Biochemist: The target is Gas vesicle protein K, with this sequence: MNIDIEQDNLKQGVLGLVLALVEIIRDLLKTQAVRRMENGSLNAEEVERLGKSLMEFDRVVEQIKEDNGVTEAVRSVRDSLDNLVEGVLGGDLHGR

The starting nanobody is: QVQLVESGGGLVQAGGSLRLSCAASGFTFSIDLMYWYRQAPGKEREWVAAITVRKDVTRYADSVKGRFTISRDNAKNTVYLQMNSLKPEDTAVYYCNVWAASSGGRFTDYWGQGTQVTVSA

Predicted complex (target, then binder):
Amino acid sequence: MNIDIEQDNLKQGVLGLVLALVEIIRDLLKTQAVRRMENGSLNAEEVERLGKSLMEFDRVVEQIKEDNGVTEAVRSVRDSLDNLVEGVLGGDLHGR
Amino acid sequence: QVQLVESGGGLVQAGGSLRLSCAASGFTFSIDLMYWYRQAPGKEREWVAAITVRKDVTRYADSVKGRFTISRDNAKNTVYLQMNSLKPEDTAVYYCNVWAASSGGRFTDYWGQGTQVTVSA
């Protein structure tokens, strides 16, 4: 019985989901950073710190995806979640 | 297929000027924010300037404020860094960094290869 193979598949599945969520949160933070900078809410130090932190975050996440072979899994989860969010909220988000 | 190409670096005397360019190509989605960073030998990469594409709001590191100006040419999808009153401490490799959002709201970072700026005393 190959229980270790099943545990490895579960671990990679969970890691893929966690990293996809992490990337969604990062994208939300980037969106808010752009909005706050456009509105003048971020000073120069805050812009620098945010950029540096997100750059390091990106590097770490990409390394983990490569090391664990989950880049495709993360992309698939991201695509599915993006579609689900759009489907639940519908086209009415545009507020015609 | 997405590419960022920096250019305009070189050797210049202190007090001189250079204009760096970052040309973006292959984007199928909007660019929202552009950064310039620099890295001197033996030092950490440091932020220099930022511009928001939609409203042209700019921010500068204190070390370059008043000397450097970031700008954008929307028609050419190009961002510039005008560097005036250059000092030897501005010597570094300068990197362009672009934040671009797809239609689904997914942000992706893109980096150029860097361009060397050397300011002699």

Structural biologist: All the structures and binding outcomes here are computational estimates, and none has been measured.

Biochemist: Numbering sequentially along each chain, the first candidate changes G to R at position 104 and F to W at position 107, in the binder's CDR3. How does it fare?

Structural biologist: It outperforms the start in silico and becomes the working design. G104 hardly reaches the target, whereas R104 forms a salt bridge with target E86. W107 keeps phenylalanine's contacts with target D27, K30 and V34, adding packing against T31 and hydrogen bonds to T31 and the D27 backbone. Either substitution could be responsible.

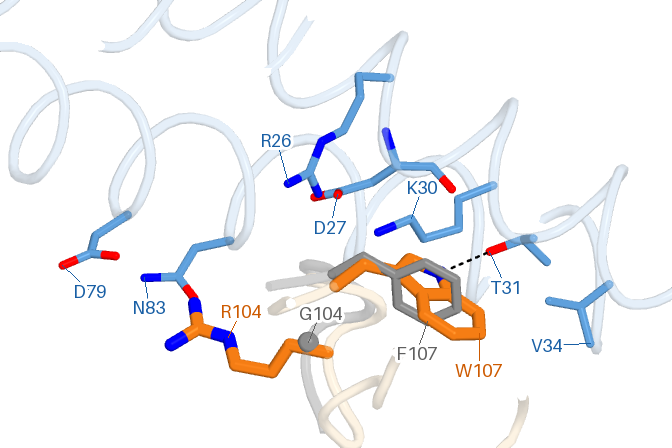
G to R at position 104 and F to W at position 107 near target D27, T31 and D79, with old side chains gray, new ones orange and target residues blue. In every panel, a dashed line is a polar contact in that particular model; only those that persist from model to model count as bonds in the text.

Biochemist: What about A to E at position 50, in CDR2?

Structural biologist: That underperforms badly in silico. Alanine just grazes target M37 and V47, and glutamate yields no reliable pose. A larger, charged group probably fits poorly beside these hydrophobic residues.

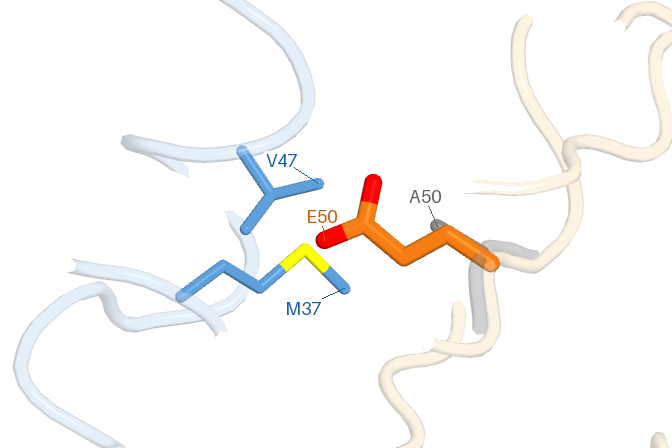
A to E at position 50, overlaid on the earlier pose beside target M37 and V47.

Biochemist: And R to K at position 54, also in CDR2?

Structural biologist: It ties with the working design in silico, so arginine stays. Both side chains are positive and only brush target E38.

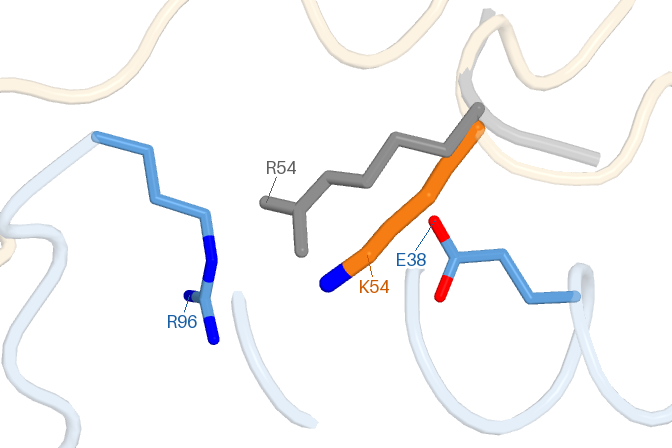
R to K at position 54, with target E38 and R96.

Biochemist: R to F at position 59, in CDR2, with W to D at position 107?

Structural biologist: The pair underperforms by a wide margin in silico and cannot be placed confidently. Binder R59 normally hydrogen-bonds to the target's L42 backbone and lies against N43, A44 and V47. Phenylalanine cannot make that bond, while aspartate would put negative charge near target D27 in place of a broad ring. Either might hurt.

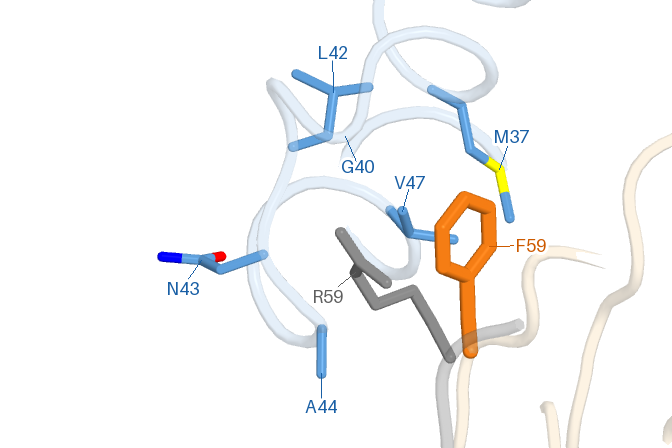
R to F at position 59, overlaid on the earlier pose near target L42, N43 and A44.

Biochemist: How does D to Y at position 32, in CDR1, do?

Structural biologist: In silico it underperforms severely, with no dependable pose. Aspartate only skims target V34, so the contacts don't explain the drop.

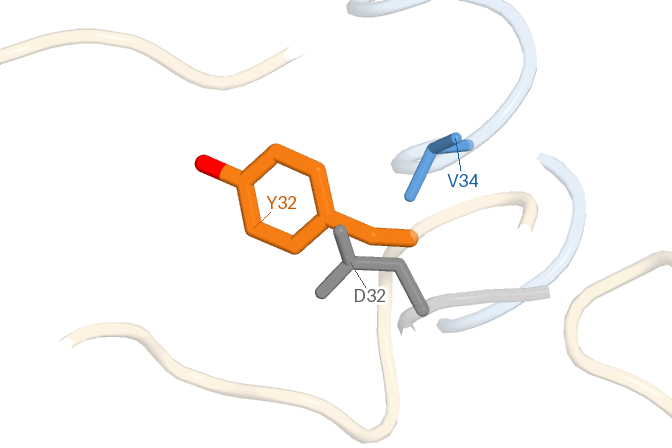
D to Y at position 32, beside target V34.

Biochemist: Take L to Y at position 33, in CDR1, with R to L at position 106, in CDR3.

Structural biologist: This candidate greatly underperforms in silico, and its placement is uncertain. Binder L33 rests against target V34 and M37, where tyrosine may be awkward. Binder R106 forms salt bridges with target D79 and D82, which leucine cannot. The effects aren't separable.

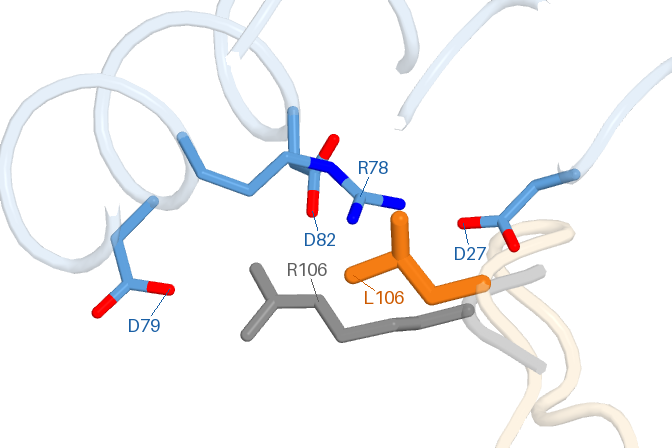
R to L at position 106, overlaid on the earlier pose near target R78, D79 and D82.

Biochemist: What about W to F at both positions 99 and 107, in CDR3?

Structural biologist: It underperforms sharply in silico, without a trustworthy pose. Binder W99 covers target K30 and L54, and W107 also meets K30, so smaller rings may leave that surface underfilled. The starting design holds its pose with F107, which casts suspicion on position 99 without isolating it.

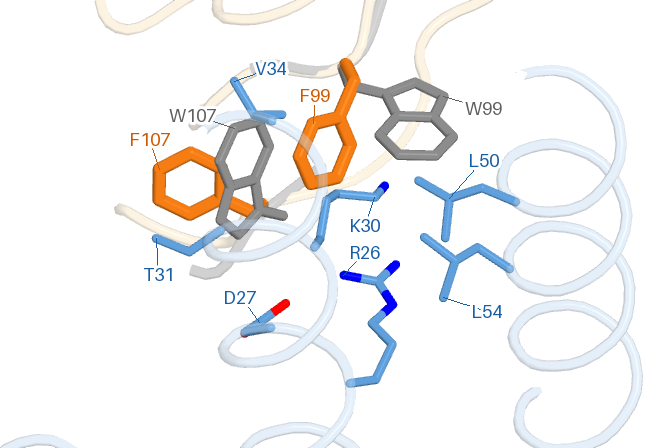
W to F at positions 99 and 107, overlaid on the earlier pose near target K30, T31 and L54.

Biochemist: And R to Y at position 106 alone?

Structural biologist: Tyrosine underperforms arginine in silico. It lies against target D27 and R78 but gives up the salt bridges to D79 and D82, while binder R104 switches from target E86 to D79. Packing apparently cannot replace positive charge here.

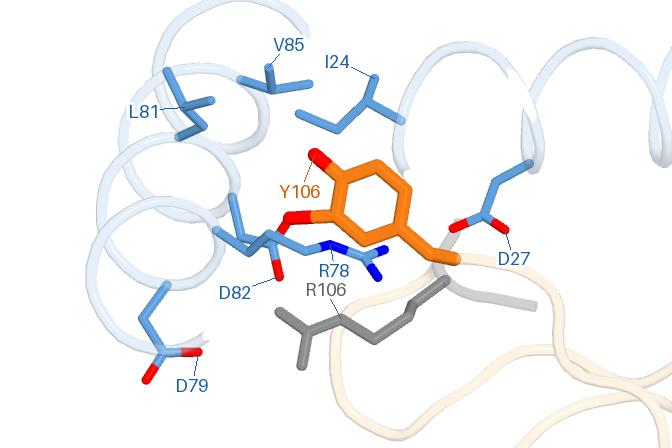
R to Y at position 106, with target D27, R78, D79 and D82.

Biochemist: L to Q at position 33, plus R to H at position 59?

Structural biologist: Together they underperform heavily in silico, and no convincing pose emerges. Glutamine brings polarity to the target's hydrophobic V34 and M37, and histidine may be too short to reach its L42 backbone. Either could contribute.

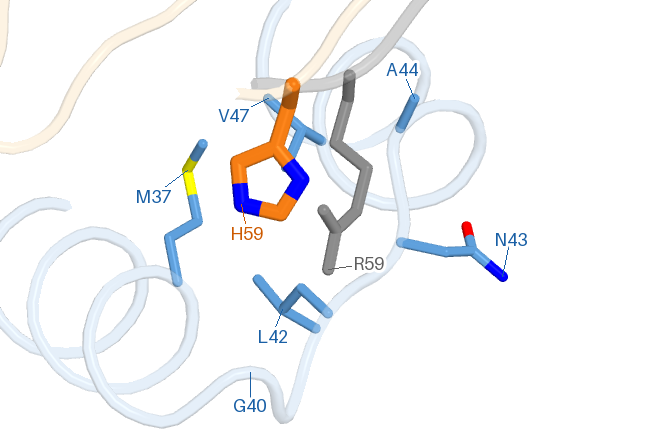
R to H at position 59, with target L42, N43, A44 and V47.

Biochemist: What does R to G at position 54 do?

Structural biologist: It underperforms in silico. Both residues scarcely meet target E38, but binder Y37 loses contact with target M55, and binder R59 with target N43. Since lysine is tolerated, glycine may be loosening the loop.

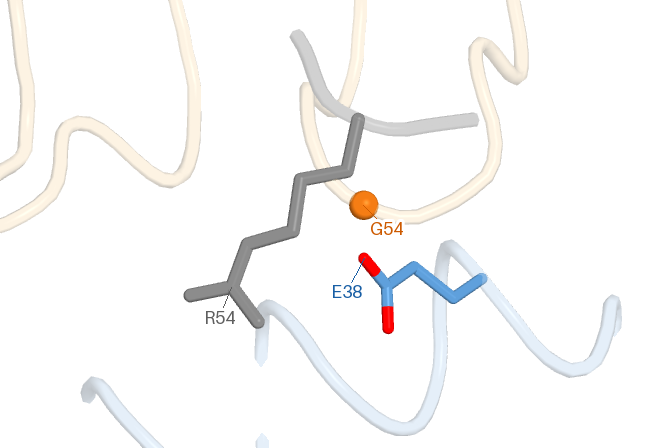
R to G at position 54, beside target E38.

Biochemist: Next, D to R at position 32 with Y to F at position 35, both in CDR1?

Structural biologist: This pair outperforms the working design in silico, and both substitutions carry forward. Unlike aspartate, R32 settles against target V34 and forms a salt bridge with E38. F35 loses tyrosine's hydrogen bond to the target's V47 backbone and most of its packing there. The new charge pairing is a plausible cause, though neither substitution appears alone.

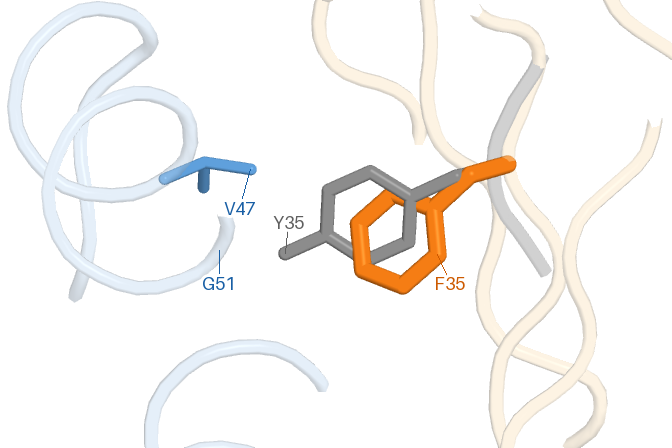
Y to F at position 35, with target V47 and G51.

Biochemist: What happens on reverting R to G at position 104?

Structural biologist: Performance is about level in silico, and R104 stays. Its salt bridge to target E86 disappears at little cost, suggesting that W107 matters more in the first candidate, although the background now differs.

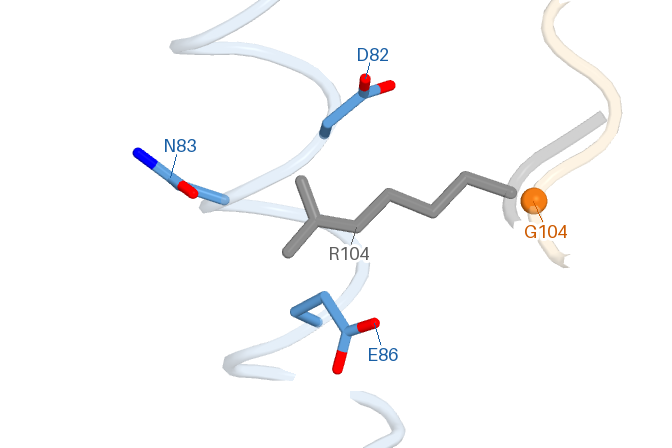
R to G at position 104, with target D82, N83 and E86.

Biochemist: L to Y at position 33 again, now with V to A at position 57, in CDR2?

Structural biologist: In silico, the candidate underperforms by a long way. Y33 still contacts target V34 and M37, while A57 meets target M37 where valine meets E38. Binder R59 loses a hydrogen bond to the target's G40 backbone. These modest changes don't readily explain so large a drop.

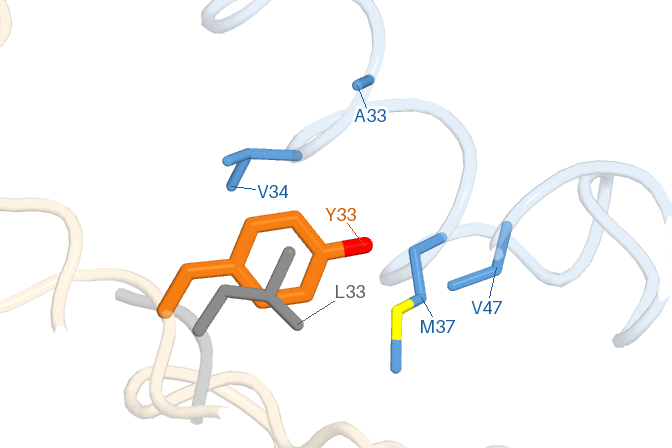
L to Y at position 33, with target V34 and M37.

Biochemist: And R to P at position 106?

Structural biologist: Proline underperforms in silico. It makes only glancing contact, losing the salt bridges to target D79 and D82 and a hydrogen bond to the R78 backbone. As with tyrosine, the missing charge is a likely cause.

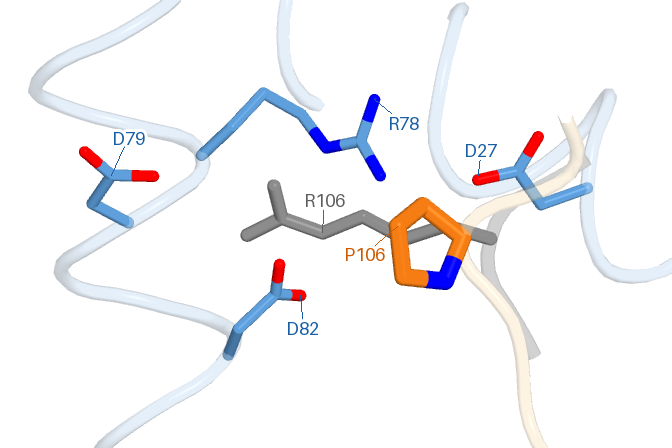
R to P at position 106, with target R78, D79 and D82.

Biochemist: How about D to V at position 109, in CDR3?

Structural biologist: Valine outperforms aspartate in silico and joins the working design. Aspartate forms a salt bridge with target K30 but sits near the target's negative D58. Valine instead nestles against target M55, which binder W99 now also reaches. Less repulsion and more hydrophobic contact seem to outweigh the lost bridge.

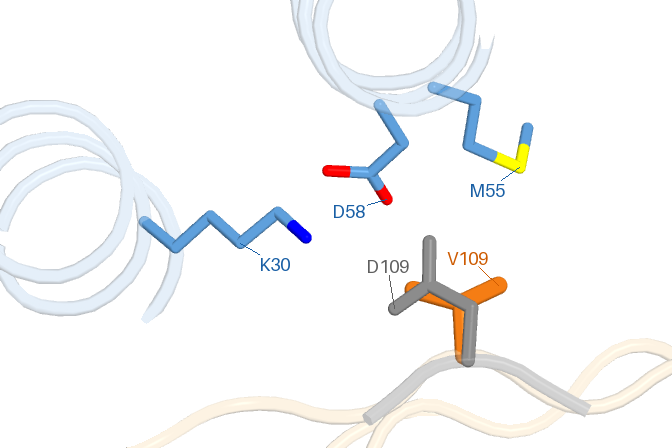
D to V at position 109, with target K30, M55 and D58.

Biochemist: R to I at position 59, with W to F at position 99?

Structural biologist: The combination underperforms drastically in silico, and the binder shifts. I59 lacks arginine's hydrogen bonds to the target backbone at G40 and L42. F99 meets target D27, K30 and T31, abandoning tryptophan's contacts with V34, G51, L54 and M55. Both original residues may help anchor the pose.

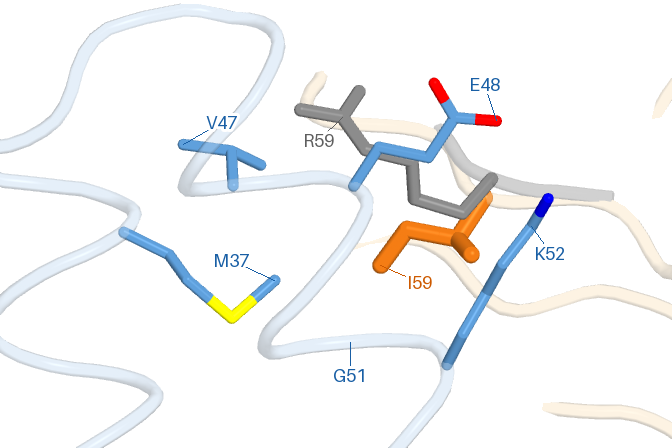
R to I at position 59, with the old binder overlaid on the new pose near target M37, V47 and E48.

Biochemist: And W to N at position 99 alone?

Structural biologist: It underperforms in silico. Asparagine hydrogen-bonds to target K30 but loses the broad packing across V34, G51, L54 and M55, and binder V109 parts from target M55. This surface seems to need a large hydrophobic ring.

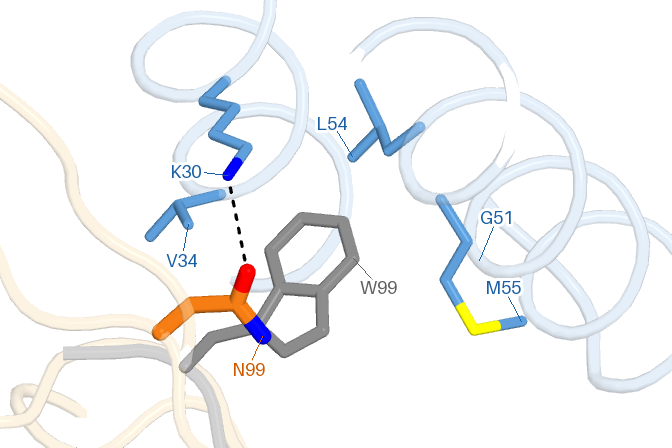
W to N at position 99, with target K30, V34, L54 and M55.

Biochemist: Which design is best overall?

Structural biologist: The one carrying R32, F35, R104, W107 and V109. It far outperforms the start in silico, with a confidently predicted interface. Its sequence is: QVQLVESGGGLVQAGGSLRLSCAASGFTFSIRLMFWYRQAPGKEREWVAAITVRKDVTRYADSVKGRFTISRDNAKNTVYLQMNSLKPEDTAVYYCNVWAASSRGRWTVYWGQGTQVTVSA

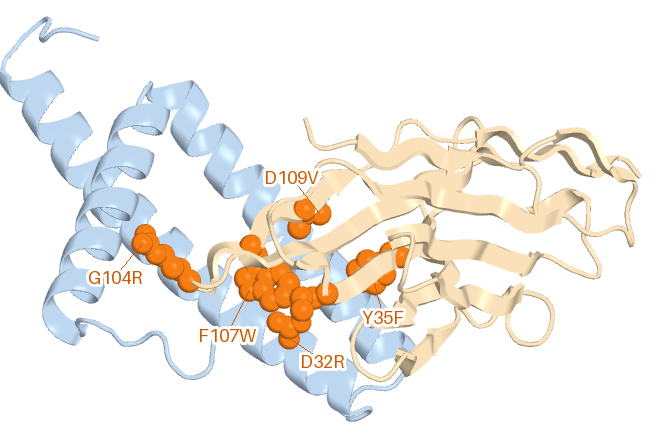
The final complex, with the target pale blue, the binder pale orange and side chains differing from the start as orange spheres.

Biochemist: So what does this target want from a binder?

Structural biologist: The predictions favor large aromatics against its helices: binder W99 spanning target K30, V34, L54 and M55, and probably binder W107 over target D27 and T31. They favor positive charge at position 106, facing target D79 and D82, and hydrophobic valine over aspartate at 109. Paired substitutions also point, less decisively, to binder R32 near target E38, binder L33 against target M37, and binder R59 reaching the target backbone. Position 54 accepts arginine or lysine, and the charge at 104 looks optional.

They disfavor glutamate at binder position 50, tyrosine at 32, glycine at 54, smaller side chains at 99 and uncharged replacements at 106. Replacing L33 or R59 also looks risky, though those substitutions never appear alone.